Engineer: The target is the bacterial killer suppression protein HigA: MYGSKMAGKLQQRLMELKAAICLDDISRRPPPRCHLMTGDRDGQLSVDLKHPYRLYFIPANDPIPKTDDGSLDWCKVTEIEIIEVFDPH

The starting binder is a nanobody, numbered sequentially along its chain: QVQLQESGGGLVQAGGSLRLSCAASERLSDKYSVGWFRQAPGREREFLAQIRLSDGRTYYAESVKDRTTISRDNAKNTVYLEMNNLNADDTGIYFCAAREILSFGLGDFEFYWGQGTQVTVSS

Predicted complex (target, then binder):
């Protein structure tokens, strides 16, 4: 499926996600650098794996939690759906 | 252990359509999503579409959303990919994958791939 070091980093990142209470617990700073995507991946989030690979996912709560201004409410995201692991370059 | 098997590949004329099937060896619970991917020669695997089994919600890659449909038949434990207006760039090996919805603070995460089915688009 993936190389052994990539599989280990993916497992580590998944364990960190599992330990969170909500999406807001995932650091937006390195090493995870969790952030919202734009453009072709609008609505997706990314966390870094072993450089240069990233894990892409979306919130899975129904409905997707939003703040009053319509932005994603990170504190209320408790479920995610994995889309892919990808090397954006 | 769940096994996934793709079918429906083969030679298709440009401008034509394909319908691929992803059959699971046993019923997948609604904690899974099933996605379709493809890999052209010399390129990395590309996401196409995914369906969440709990509610049937679908997600499509922007590049194919206008000509692609993912659907399911729960009675047959099968997820389908339909794609219209095929061209040579659609040639590649098509894979399905099943992934758990990850709930923060909860246990195991499971992730299964099929073996792949070849699609070749001729002019």
């Amino acid at each position: 499926m993936y190389g052994s070091k990539m599989a280990g980093k993916l497992q580590q990142r998944l364990m960190e996600l599992k330990a969170a209470i909500c999406l807001d617990d995932i650091s937006r700073r390195p090493p995870p650098r969790c952030h919202l995507m734009t453009g072709d991946r609008d609505g997706q989030l990314s966390v870094d794996l072993k450089h240069p690979y990233r894990l892409y996912f979306i919130p899975a709560n129904d409905p997707i939690p939003k703040t009053d201004d319509g932005s994603l409410d990170w504190c209320k995201v408790t479920e995610i759906e994995i889309i892919e692991v990808f090397d954006p370059h | 252990q769940v096994q996934l098997q793709e079918s429906g590949g083969g030679l298709v004329q440009a401008g034509g359509s394909l319908r691929l099937s992803c059959a699971a060896s046993e019923r997948l619970s609604d904690k899974y999503s099933v996605g379709w991917f493809r890999q052209a020669p010399g390129r990395e695997r590309e996401f196409l579409a995914q369906i969440r089994l709990s509610d049937g919600r679908t997600y499509y890659a922007e590049s194919v959303k206008d000509r692609t449909t993912i659907s399911r038949d729960n009675a047959k434990n099968t997820v389908y990919l339909e794609m219209n207006n095929l061209n040579a760039d659609d040639t590649g090996i098509y894979f399905c994958a099943a992934r758990e919805i990850l709930s923060f603070g909860l246990g195991d995460f499971e992730f299964y791939w099929g073996q792949g089915t070849q699609v070749t688009v001729s002019s």

Where does it sit?

Analyst: Its CDR3 runs along the target's strand from Glu79 to Ile83 and reaches a largely hydrophobic patch around Leu17 and Leu23. Side chains from CDR1 and CDR2 gather around the target's Glu81, while framework Phe47 covers its Ile83 and Glu84. All structures and outcomes here are a model's predictions, not laboratory measurements. Each mutant is compared with the template, the best design so far.

Engineer: Take Asp55→Lys + Ile101→Asp. The binder's Asp55 lies near the target's Asp62, and Ile101 rests against its Ala60, Glu79 and Glu81.

Analyst: Predicted binding is greatly reduced, with no reliable pose. An aspartate between two target glutamates could be repelled, but the edits cannot be judged separately.

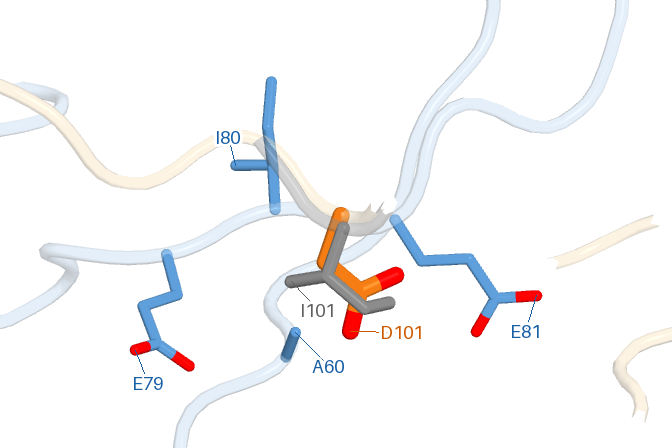
Ile101→Asp near Ala60, Glu79 and Glu81, with the old side chain gray, the new one orange and target residues blue. The close-ups each come from a single predicted structure, whose polar contacts are dashed; the text goes by what most predictions agree on, which may be fewer bonds.

Engineer: What about Phe109→Tyr? This CDR3 ring touches the target's Leu14 and Ile82.

Analyst: Predicted affinity is about the same, so the template stays. Tyrosine keeps Ile82 and trades Leu14 for Lys18, suggesting there is room for a hydroxyl but little use for one.

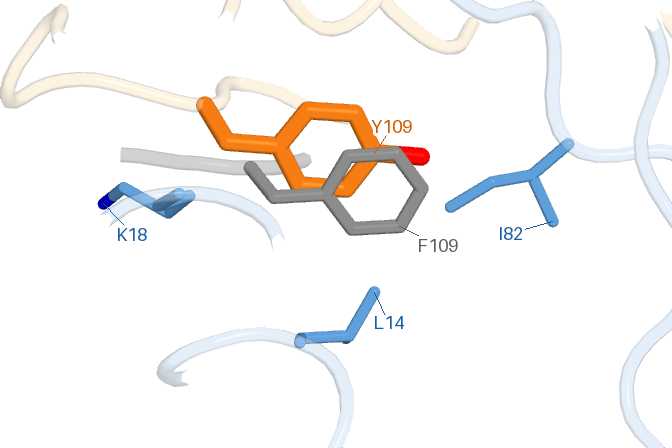
Phe109→Tyr beside the target's Leu14, Lys18 and Ile82.

Engineer: And Ser103→Pro? The CDR3 serine hydrogen-bonds to the target's Glu79.

Analyst: That mutant scores far below the template and cannot be placed with confidence. Proline removes the hydroxyl and restricts the backbone. Since both neighbors make backbone hydrogen bonds to the target, the restriction may be what hurts.

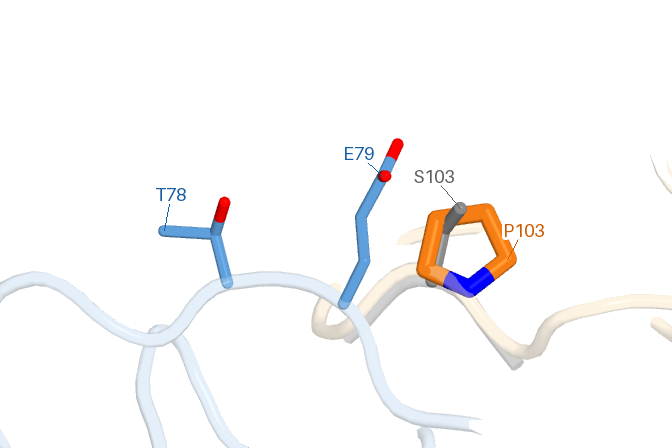
Ser103→Pro beside the target's Thr78 and Glu79.

Engineer: Consider Arg99→Asn + Leu106→Phe, both in CDR3. Arg99 hydrogen-bonds to the target's backbone at Ile82 and Ile83, while Leu106 only grazes its Lys18.

Analyst: The pair is predicted to destabilize the complex severely, leaving no dependable pose. Asparagine is probably too short to reach that backbone, though the bulky phenylalanine could also be responsible.

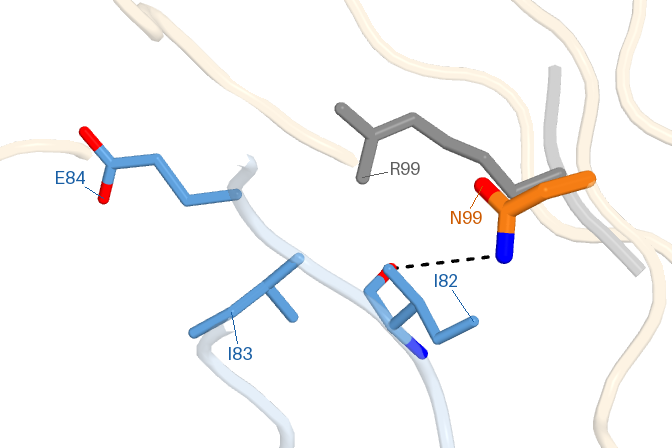
Arg99→Asn near the target's Ile82, Ile83 and Glu84.

Engineer: What does Asp55→Asn do? The CDR2 aspartate sits close to the target's equally negative Asp62.

Analyst: Predicted binding is improved, and Asn55 joins the template. It hardly contacts Asp62, so the likely benefit is relief of repulsion with little change in shape. Elsewhere, the binder's Phe47 gains a backbone hydrogen bond to Glu84, and its Arg52 loses a salt bridge with Glu81.

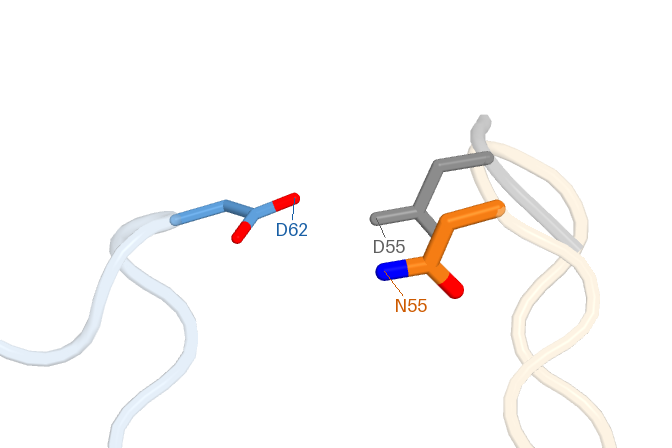
Asp55→Asn beside the target's Asp62.

Engineer: How about Ser33→Tyr? This CDR1 serine lies against the target's Glu81 and hydrogen-bonds to it.

Analyst: It is predicted to bind more weakly. Tyrosine still touches Glu81 and reaches the backbone of Ile82, but the binder's Gln50 loses its own bond to that backbone. Its Arg52 regains the salt bridge yet stops packing against Ala60 and Glu81. The ring seems to crowd its neighbors.

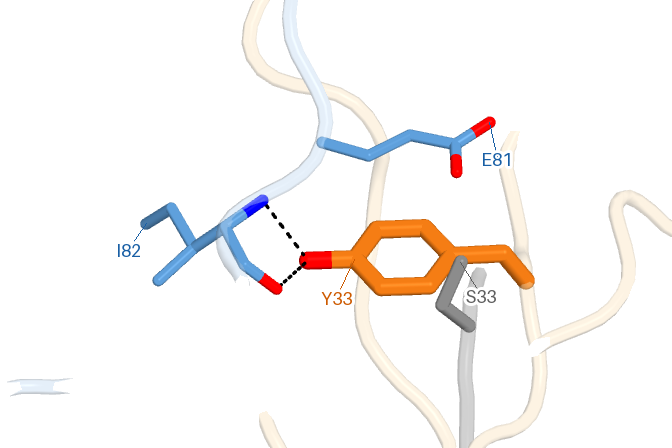
Ser33→Tyr beside the target's Glu81 and Ile82.

Engineer: Now Phe104→Ile. This CDR3 ring nestles among the target's Leu17, Ala20 through Leu23, Val77, Thr78 and Ile80, with a backbone hydrogen bond to Thr78.

Analyst: Predicted affinity is lower. Isoleucine keeps the backbone bond but no longer reaches Val77 or Ile80, and the binder's Arg99 loses its bond to Ile82. A side chain that branches close to the backbone may fit this pocket awkwardly.

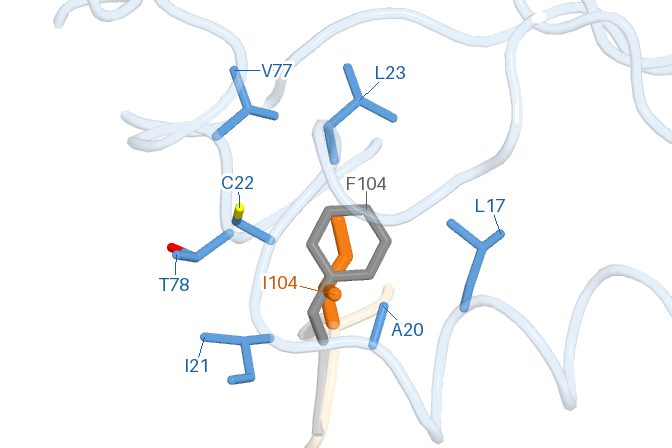
Phe104→Ile among target residues including Leu17, Leu23 and Val77.

Engineer: And Phe104→Trp, in the same pocket?

Analyst: This one scores far below the template. Tryptophan keeps the old contacts, adds the target's Ile26 and hydrogen-bonds to the backbone of Val77, while the binder's Phe47 loses its bond to Glu84. The contacts do not explain so large a drop, though the bigger ring may strain the fit.

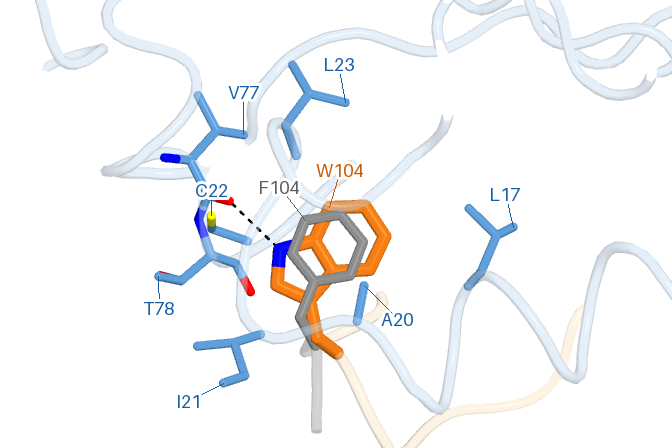
Phe104→Trp among target residues including Leu17, Cys22 and Val77.

Engineer: Take Ile101→Asn + Leu102→Asn. Ile101 touches the target's Ala60, Glu79 and Glu81. Leu102 lies against its Leu17 and Ile80, pairing backbones with the latter.

Analyst: Predicted binding is sharply reduced, and no convincing pose emerges. Polar amides probably replace that hydrophobic packing poorly, although either edit could account for the loss.

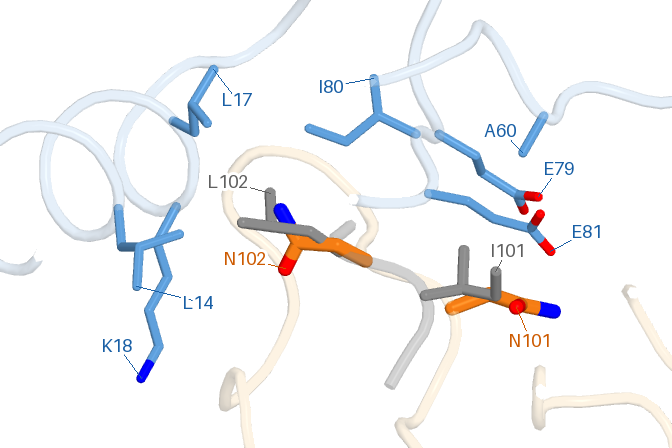
Ile101→Asn + Leu102→Asn near the target's Leu17, Ala60 and Ile80.

Engineer: What about Phe104→Met + Leu106→Gly? Phe104 occupies the pocket by the target's Leu17 and Leu23, and Leu106 brushes its Lys18.

Analyst: The mutant is predicted to bind more tightly, and both edits enter the template. Methionine keeps the pocket contacts except Val77 and Ile80, glycine still just brushes Lys18, and the Arg52 salt bridge to the target's Glu81 returns. Isoleucine gave up the same pocket contacts, so their loss alone does not decide the outcome. Methionine's flexibility may suit the pocket, or glycine may ease the loop's turn.

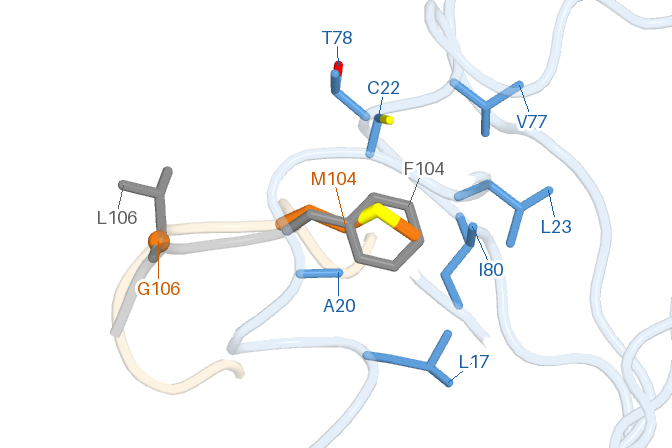
Phe104→Met + Leu106→Gly near the target's Leu17, Leu23 and Thr78.

Engineer: Then Ser103→Thr + Met104→Leu? Ser103 bonds to the target's Glu79, and Met104 touches its Leu17, Ala20 through Leu23, and Thr78.

Analyst: Together they are predicted to destabilize the complex. Threonine loses the bond and only skims Thr78 and Glu79, while leucine gives up Ala20 and Ile21. Branching at either position might disturb this closely fitted stretch.

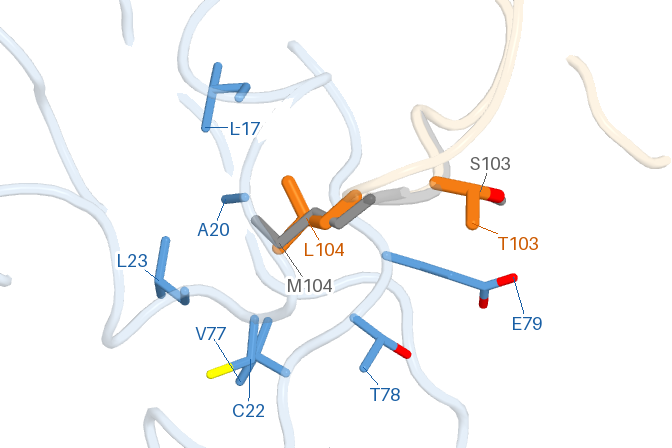
Ser103→Thr + Met104→Leu near the target's Ala20, Thr78 and Glu79.

Engineer: How does Phe109→Tyr fare on this template, where the ring touches the target's Leu14?

Analyst: Predicted binding is essentially unchanged, so Phe109 stays. Tyrosine holds Leu14 and adds Lys18, while the binder's Met104 slips away from Ile21. Either ring appears to serve.

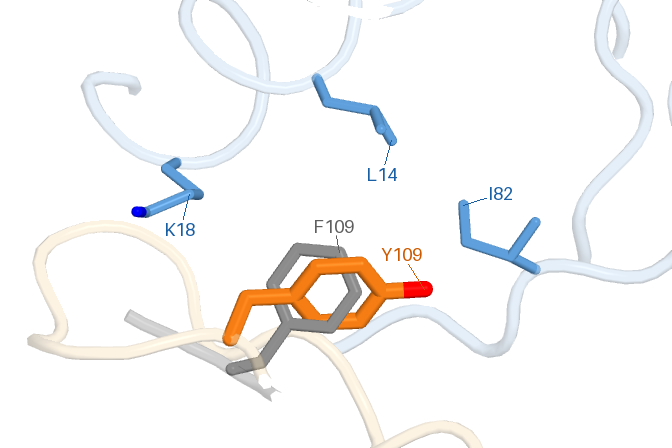
Phe109→Tyr near the target's Leu14, Lys18 and Ile82.

Engineer: Consider Ser33→Gly + Arg99→Tyr. Ser33 bonds to the target's Glu81. Arg99 leans on its Ile82 and bonds to the backbone there and at Ile83.

Analyst: Predicted affinity is much lower, and the model finds no trustworthy placement. Glycine has no side chain to offer Glu81, and tyrosine is unlikely to reproduce arginine's bonds. The pair does not reveal which matters more.

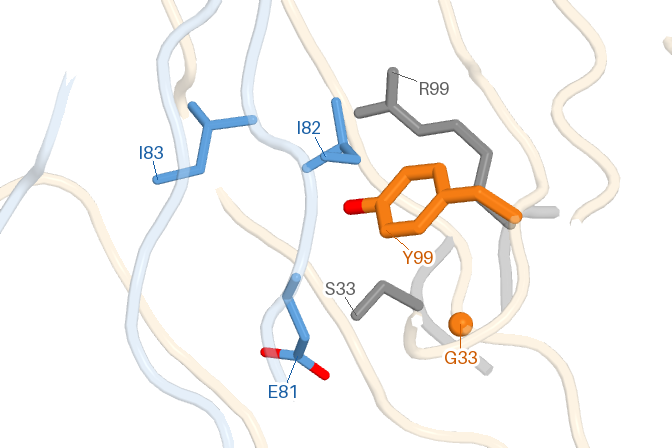
Ser33→Gly + Arg99→Tyr near the target's Glu81, Ile82 and Ile83.

Engineer: And Ser33→Gly alone, at that contact with the target's Glu81?

Analyst: It scores far below the template too, with glycine scarcely meeting Glu81. This edit suffices for a large drop, so the previous result cannot be pinned on Tyr99. Glycine may leave a gap or loosen the end of CDR1.

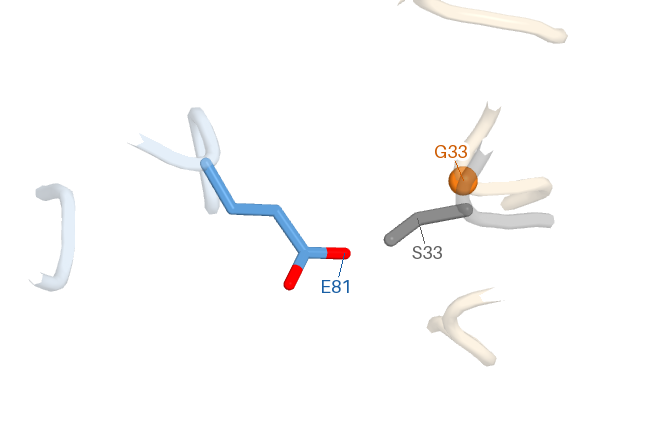
Ser33→Gly beside the target's Glu81.

Engineer: What about Phe111→Glu? This CDR3 residue touched the target's Met1 at the start but has no lasting contact in the template.

Analyst: The edit is predicted to stabilize the complex and is carried forward. Glutamate makes no persistent contact either. The binder's Gly106 gains a backbone hydrogen bond with Lys18, while its Ser103 loses the bond to Glu79. The loop may settle differently, but the contacts give no clear explanation.

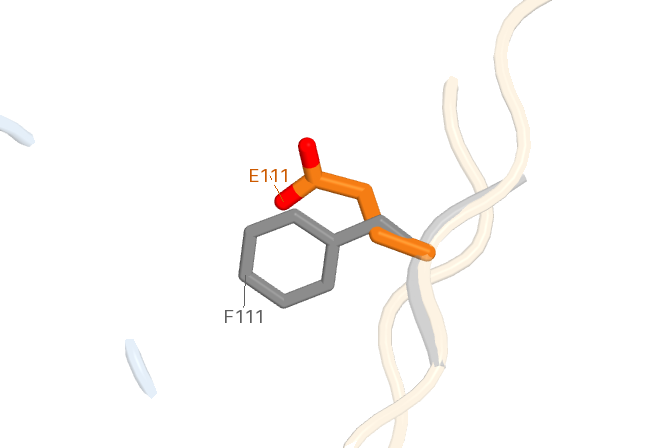
Phe111→Glu, with no target residue close enough to draw.

Engineer: Take Arg52→Leu. This CDR2 arginine lies against the target's Ala60 and Glu81, hydrogen-bonding to the backbone of the first and forming a salt bridge with the second.

Analyst: It is predicted to bind far more weakly. Leucine makes only marginal contact with Glu81, and CDR3 also loses contacts, including the Gly106 bond to Lys18. A shorter, uncharged side chain probably cannot link these two parts of the target.

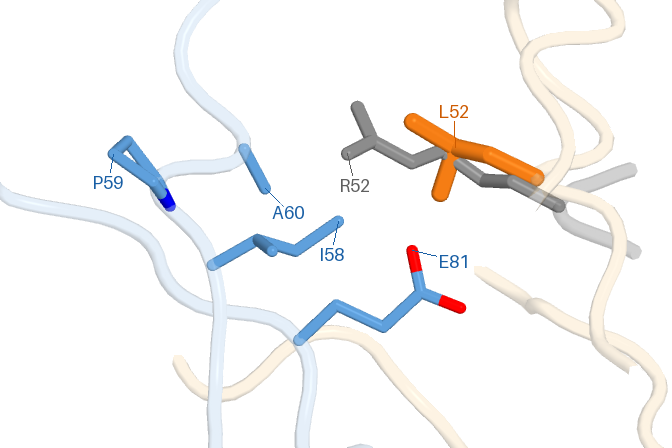
Arg52→Leu near the target's Ile58, Pro59, Ala60 and Glu81.

Engineer: How about Ser33→Ala, where the serine still touches and hydrogen-bonds to the target's Glu81?

Analyst: It scores level with the template, which keeps Ser33. Alanine loses the bond but stays against Glu81, and the binder's Tyr59 picks up a bond to Gln44. Taken with glycine and tyrosine, this suggests that a small side chain matters more than the hydroxyl.

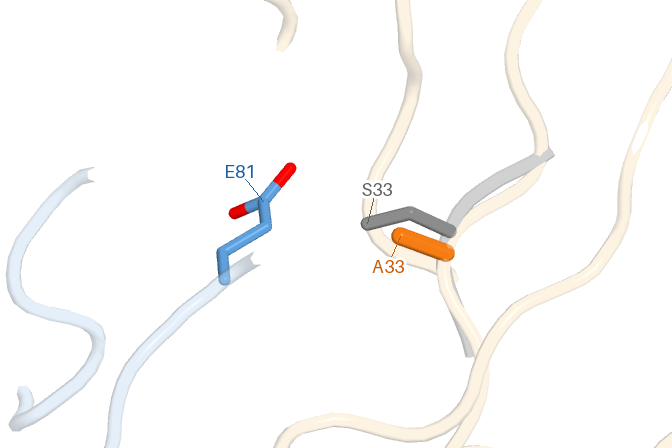
Ser33→Ala beside the target's Glu81.

Engineer: And Asp108→Glu? This CDR3 aspartate has no consistent contact with the target.

Analyst: Predicted affinity hardly moves, and the template stands. Glutamate also stays clear of the target, so the same charge on a longer arm presumably changes little.

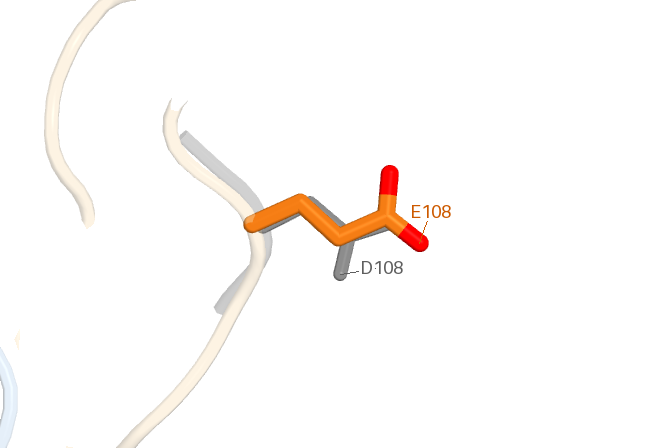
Asp108→Glu, with no target residue near enough to show.

Engineer: What about Tyr59→Ser + Ile101→Thr? Tyr59 in CDR2 covers the target's Ile58, Glu81 and Ile83, and Ile101 meets its Ala60, Glu79 and Glu81.

Analyst: Predicted binding is reduced. Serine only grazes Ile58 and Ile83, and threonine retains just Glu79. Both are smaller and more polar, so lost packing is the likely cause, though their shares are unknown.

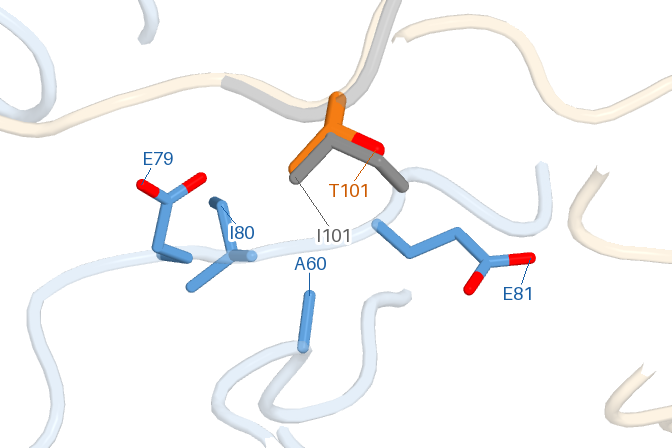
Ile101→Thr near the target's Ala60, Glu79, Ile80 and Glu81.

Engineer: Which design comes out best overall?

Analyst: The one carrying Asp55→Asn + Phe104→Met + Leu106→Gly + Phe111→Glu. It has a confidently modelled interface and is predicted to bind far more tightly than the start. Its sequence is: QVQLQESGGGLVQAGGSLRLSCAASERLSDKYSVGWFRQAPGREREFLAQIRLSNGRTYYAESVKDRTTISRDNAKNTVYLEMNNLNADDTGIYFCAAREILSMGGGDFEEYWGQGTQVTVSS

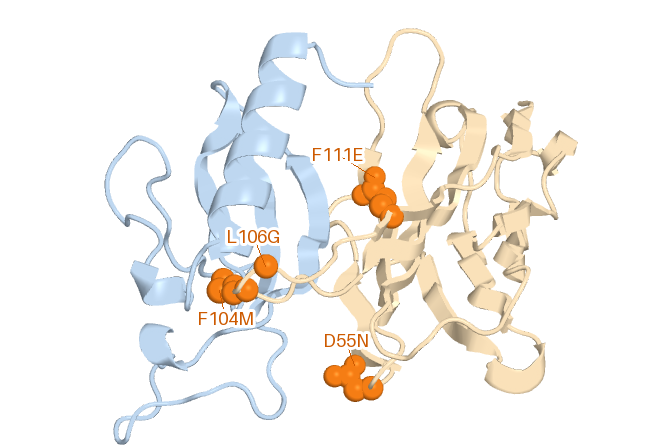
The final complex, with the target pale blue, the binder pale orange and side chains that differ from the start as orange spheres.

Engineer: So what does this target want from a binder?

Analyst: The predictions favor a CDR3 whose backbone bonds to the target at Ile80, Thr78, Ala20 and Lys18, through binder positions 102 and 104 to 106. They favor hydrophobic side chains at 101 and 102, either phenylalanine or tyrosine at 109, and a flexible methionine at 104 together with glycine at 106.

Around the target's Glu81, they favor the binder's Arg52 and a small serine or alanine at 33. Arg99 bonds to the neighboring backbone and Tyr59 covers Ile58 and Ile83, though those two positions and 101 and 102 change only in paired edits. Away from direct contact, neutral asparagine is preferred to aspartate at 55, and glutamate to phenylalanine at 111.

The choices to avoid are glycine or tyrosine at 33, leucine at 52, proline at 103, and isoleucine or tryptophan at 104. Polar replacements for the packing residues also look risky, and extra contacts alone do not promise higher predicted affinity.